Biochemist: The target is a bacterial G/U mismatch-specific DNA glycosylase.

Target sequence: MAAVKKKSSKPAPRPPADGGPWRPSKIQLAAARKKRVPDLVRPGLRVLFCGINPGLHSAAVGHHFAGPGNLFWPTLFAAGFTDRLLTAFDASSLLDLGYGITNLVPRTTAAADELTHDELHVGATSLTRKARKLAPRFVAVLGLQAYRVAFERRKAVVGLQLEPIGTSRLWLLPNPSGLNAFHQPTILNEMFLEFRRAVERDA

Starting minibinder: SRRERRERLRFHREMLEFALWNLFYFIENGADGDGDGDNDFDRDDDDDDDDRVAAYISMHLEMALDAIRALIALAR

All structures and outcomes here are computed, not measured.

In the first round, what does the binder mutation D40K do?

Structural biologist: Loop residue D40 rests on target G178 and hydrogen-bonds to the L179 backbone. Predicted binding is reduced, so the starting design remains the template. No reliable pose emerges, though charge reversal may disturb this contact.

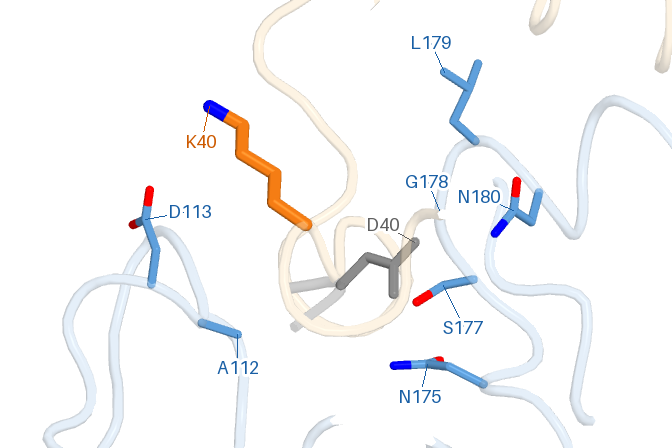
D40K beside target G178 and L179, with the old side chain gray, the new one orange and target residues blue. Dashes in these pictures mark polar contacts in a single prediction; the text follows the consensus of the predictions, so the two can differ.

Biochemist: What about N22R with D66R?

Structural biologist: N22, in helix 1, touches target P68 and bonds to the G69 backbone; D66, in helix 2, has no steady partner. The pair reduces predicted binding and is dropped. Without a dependable pose or separate variants, neither mutation can be blamed.

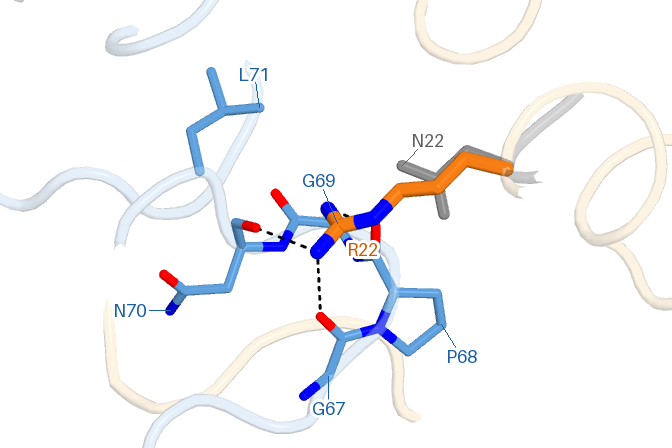
N22R near target P68 and G69.

Biochemist: And Y25W?

Structural biologist: Y25, in helix 1, lies against target P68. Predicted binding improves, making this the template. Tryptophan keeps that contact and adds target R23 and H57, probably because its larger ring covers more surface.

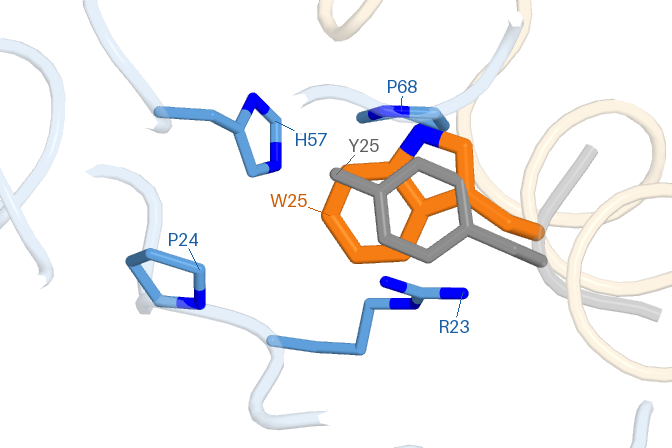
Y25W with target R23, H57 and P68.

Biochemist: What follows from W21D and G37D?

Structural biologist: W21, in helix 1, grazes target P11, A12 and R23, while loop residue G37 brushes target G55. Predicted binding is improved, and both are kept. The aspartates make only faint contacts, but the pose shifts, bringing binder E14 against target R84 and binder E62 against target F182. That repositioning may explain the gain.

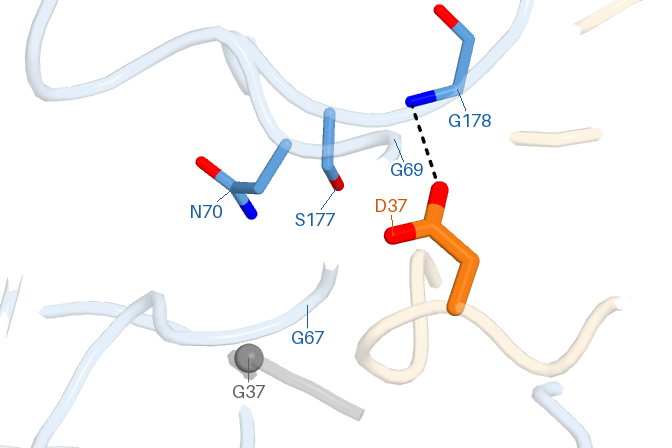
G37D near target G67, N70 and S177.

Biochemist: How do D32N and Y56K fare?

Structural biologist: D32, in helix 1, forms a salt bridge with target K26; Y56, in helix 2, meets target G69 and L179. Together they improve predicted binding and enter the template. The salt bridge goes and K56 keeps only target L179, so the local contacts offer no explanation, although binder M59 now reaches target P185.

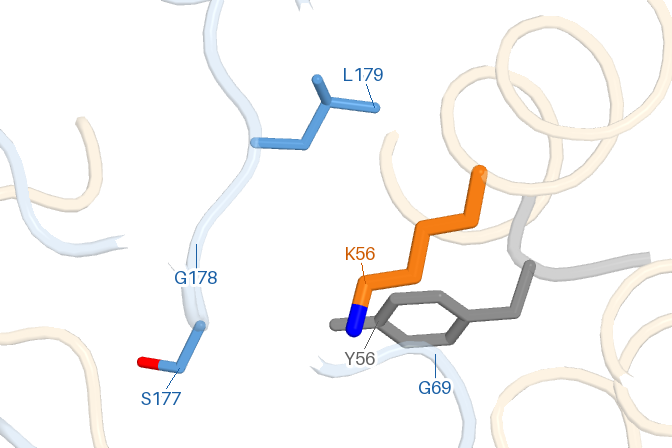
Y56K beside target G69 and L179.

Biochemist: What about E14A with F41Y?

Structural biologist: E14, in helix 1, touches target F77 and L85 and bonds to the latter's backbone. Loop residue F41 nestles among target A112, L120, Q145 and A146. Predicted binding is essentially unchanged, and the template stays. Alanine retains only a touch on target L85, while tyrosine adds a hydrogen bond to target H117. The effects could be small or could cancel.

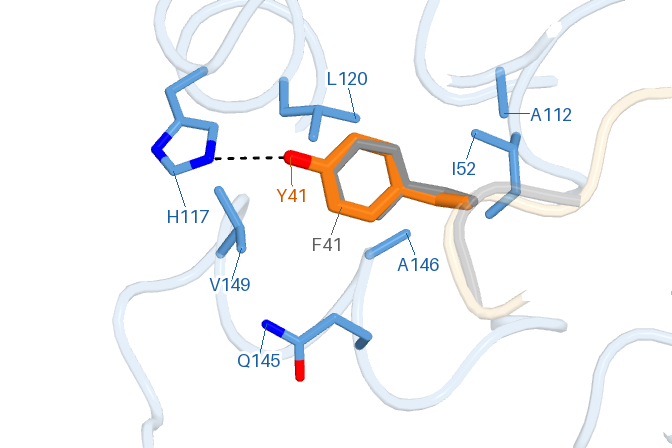
F41Y among target A112, H117, L120 and Q145.

Biochemist: And N32Q?

Structural biologist: N32 only skims target K26. Predicted binding holds about level, so asparagine stays. Glutamine skims the same lysine, suggesting that a longer neutral amide adds little.

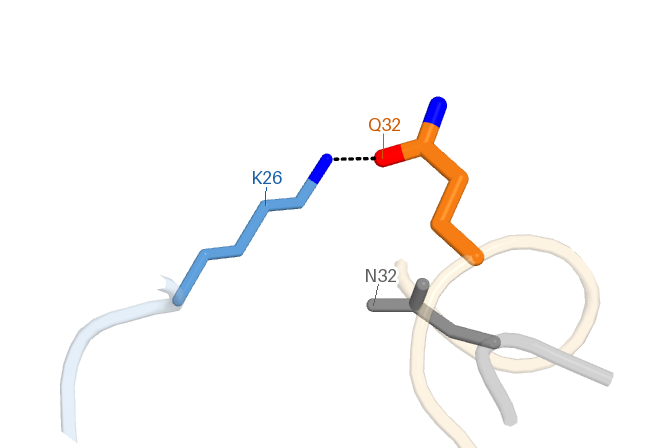
N32Q beside target K26.

Biochemist: What happens with W25M?

Structural biologist: In this template, W25 leans on target R23 and P68. The mutation reduces predicted binding and is discarded. Methionine reaches both, but contacts elsewhere rearrange, with binder F18 losing target L71. A flexible chain probably braces this patch less well than a broad, rigid ring.

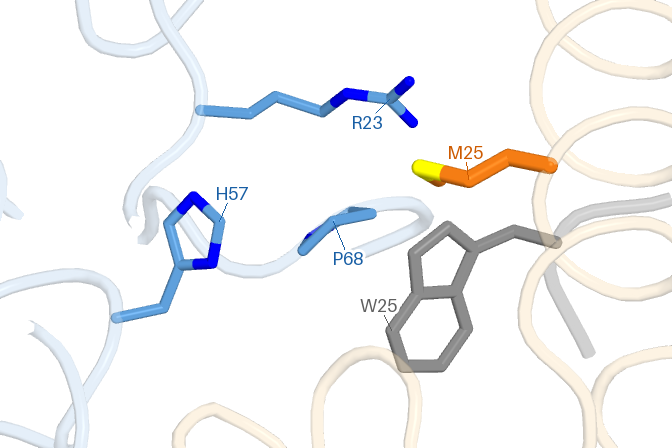
W25M with target R23, H57 and P68.

Biochemist: How about D36Y, D37L and N39L in the loop?

Structural biologist: D36 has no steady partner, and D37 lightly touches target G55, G67, N70 and S177. N39 hydrogen-bonds with target N53, P54, T109 and N175 and lies against A111 and A112. Predicted binding is reduced, so none is kept. L37 gains target A111 and A112, but L39 loses the bonding network. That is a plausible cost of replacing an amide with hydrocarbon, though this round cannot isolate it.

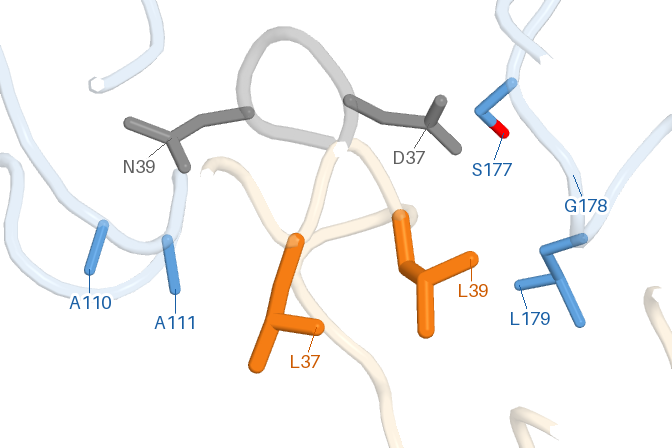
N39L and D37L near target A110, A111 and S177.

Biochemist: What does F41Y do alone?

Structural biologist: F41 occupies the pocket lined by target A112, L120, Q145 and A146. There is no appreciable change in predicted binding, and phenylalanine stays. The new bond to target H117 may merely repay the cost of stripping water from the hydroxyl. This also suggests that E14A was roughly neutral earlier.

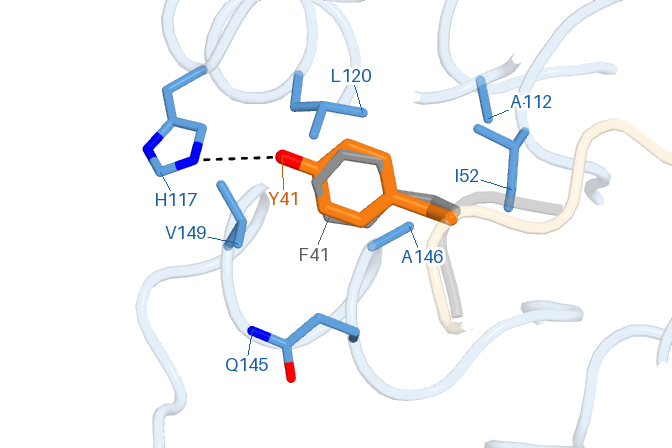
F41Y with target H117, L120 and A146.

Biochemist: And G35E?

Structural biologist: G35, in the loop, brushes target L56. Predicted binding is about the same, leaving the template as it is. Glutamate just grazes target A110 and probably faces mostly solvent.

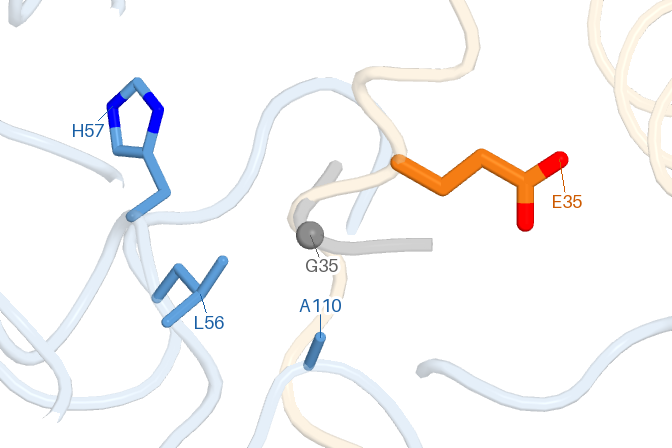
G35E near target L56 and A110.

Biochemist: What comes of M15Y with D37T?

Structural biologist: M15, in helix 1, sits against target P74 and F77; D37 has its light contacts around target G55 and G67. Reduced predicted binding rules the pair out. Y15 trades target F77 for a hydrogen bond to N189, and T37 moves onto target A110 and A111. Losing either the nonpolar contact or the loop's charge could be responsible.

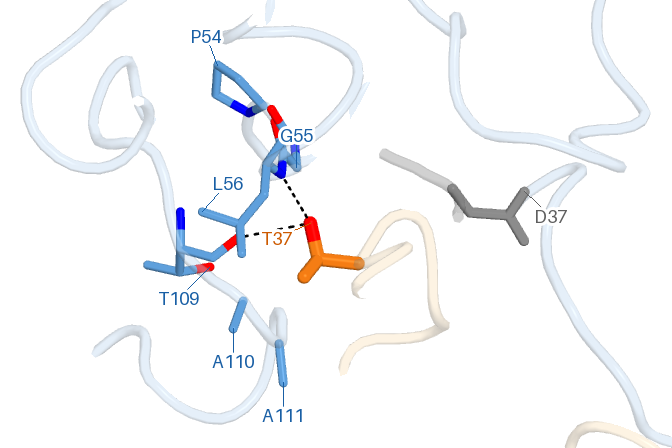
D37T near target G55, A110 and A111.

Biochemist: And F18Y with H60N?

Structural biologist: F18, in helix 1, covers target L71, P74 and L85, and H60, in helix 2, touches target G69. Predicted binding is greatly reduced, and both are dropped. Y18 bonds to the target N70 backbone but leaves L71, while N60 has no steady contact. Burying a hydroxyl in a greasy patch, removing the ring at 60, or both may be costly.

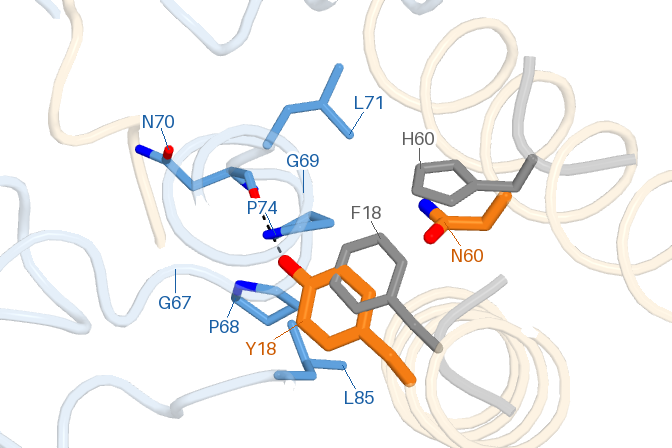
F18Y and H60N around target G69, N70, L71 and P74.

Biochemist: What about N29L, D47L and H60F?

Structural biologist: N29 in helix 1 and D47 in the loop lack steady partners; H60 meets target G69. This round improves predicted binding and becomes the template. Neither leucine engages the target, whereas F60 touches both target G69 and L71. The added hydrophobic contact is a likely contributor, although the three mutations are not separated.

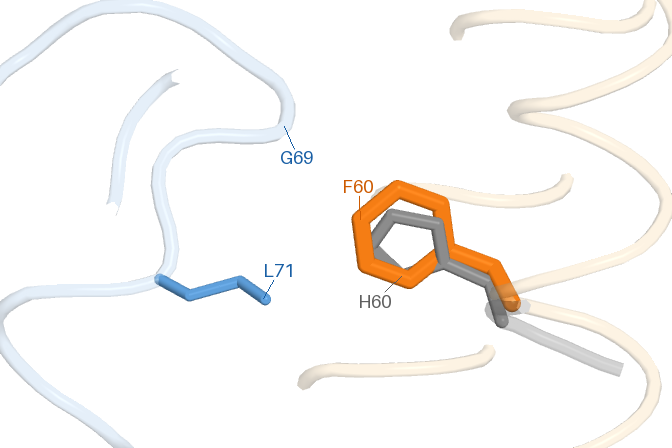
H60F beside target G69 and L71.

Biochemist: How do F11K and D42I fare?

Structural biologist: F11, in helix 1, contacts target F77 and A78. Loop residue D42 sits by target G143 and hydrogen-bonds to the backbone of L144, Q145 and A146. Predicted binding is reduced, so the template stands. K11 keeps only target F77, and I42 merely touches target Q145. Aspartate probably caps the start of that target helix, which isoleucine cannot do, but the lost aromatic ring may matter too.

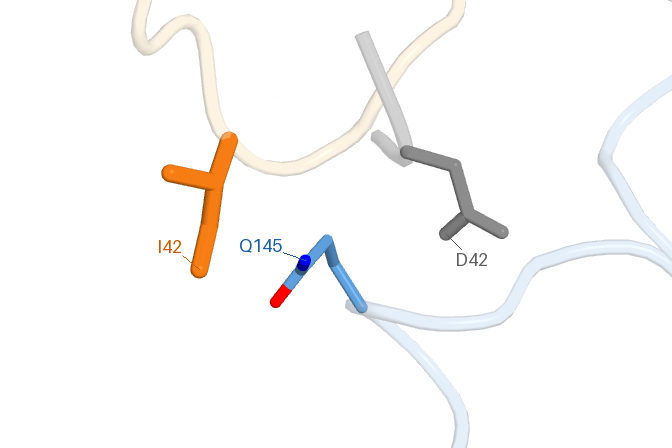
D42I beside target Q145.

Biochemist: What does F41Y do on this template?

Structural biologist: F41 now touches target I52 as well as A112, L120, Q145 and A146. Again predicted binding is effectively unchanged, and F41 stays. Tyrosine preserves those contacts and bonds to target H117, so the ring itself seems to be what counts.

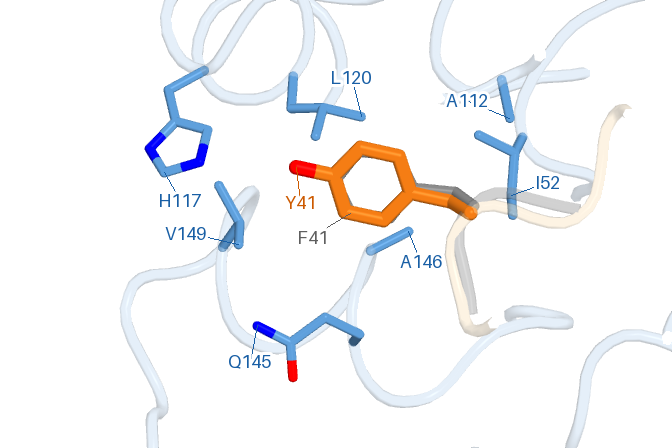
F41Y among target I52, H117 and L120.

Biochemist: And N22R, F26Q and A31E?

Structural biologist: All lie in helix 1. N22 bonds to the target G69 backbone, F26 rests on target P68 and G69, and A31 has no steady partner. Predicted binding improves, and all three are kept. R22 lies along target P68 and bonds to its backbone, despite the nearby positive charge of target R23. Q26 makes only glancing contact and E31 no lasting one, while binder L29 and D36 settle onto target P68. Arginine at 22 was part of a losing pair earlier, so its effect may depend on the accompanying residues.

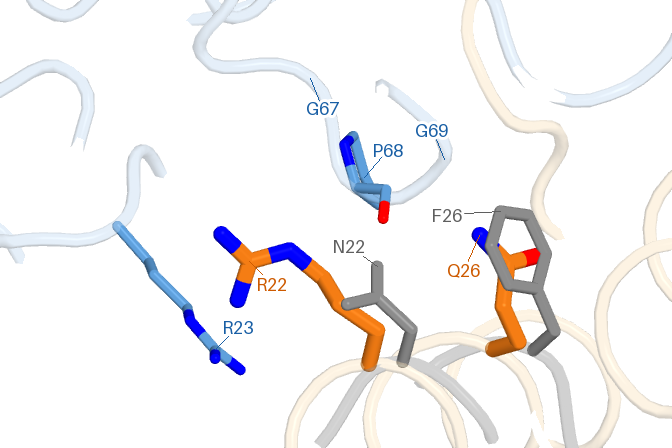
N22R and F26Q near target R23, P68 and G69.

Biochemist: Which design is best overall?

Structural biologist: That last template, whose predicted binding is greatly improved over the start, with a confidently modelled interface. It carries W21D, N22R, Y25W, F26Q, N29L, A31E, D32N, G37D, D47L, Y56K and H60F.

Final sequence: SRRERRERLRFHREMLEFALDRLFWQIELGENGDGDDDNDFDRDDDLDDDDRVAAKISMFLEMALDAIRALIALAR

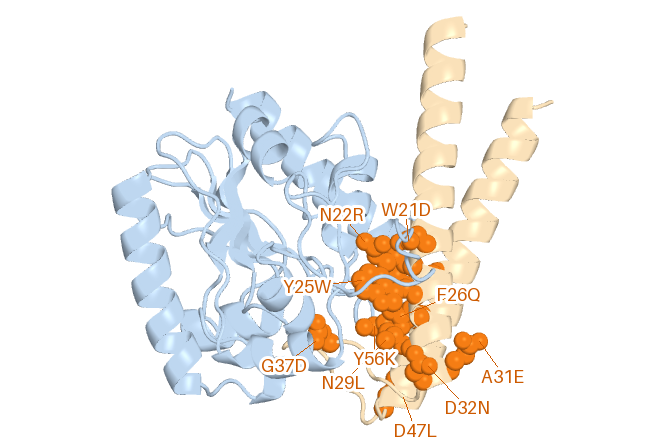
The final complex, with the target pale blue, the binder pale orange and side chains that differ from the start as orange spheres.

Biochemist: So what does this target want from a binder?

Structural biologist: The predictions favor nonpolar helix faces, with binder F11, M15 and F18 over the target patch around P74, F77 and L85, and binder M59, F60 and M63 around target L71. They favor a broad aromatic at binder 25 against target R23, H57 and P68, the only gain traced to a single mutation.

In the binder's loop, they favor either phenylalanine or tyrosine at 41, and aspartates at 37, 40 and 42, with 37 and 42 bonding to target backbone. Binder positions 14, 32 and 35 appear tolerant of the substitutions tried.

They disfavor lysine at 40 and methionine at 25. Less certainly, because those mutations come in groups, they also disfavor hydrocarbon side chains at 39 or 42 and more polar ones at 11, 15 or 18. An extra hydrogen bond does not by itself improve predicted binding.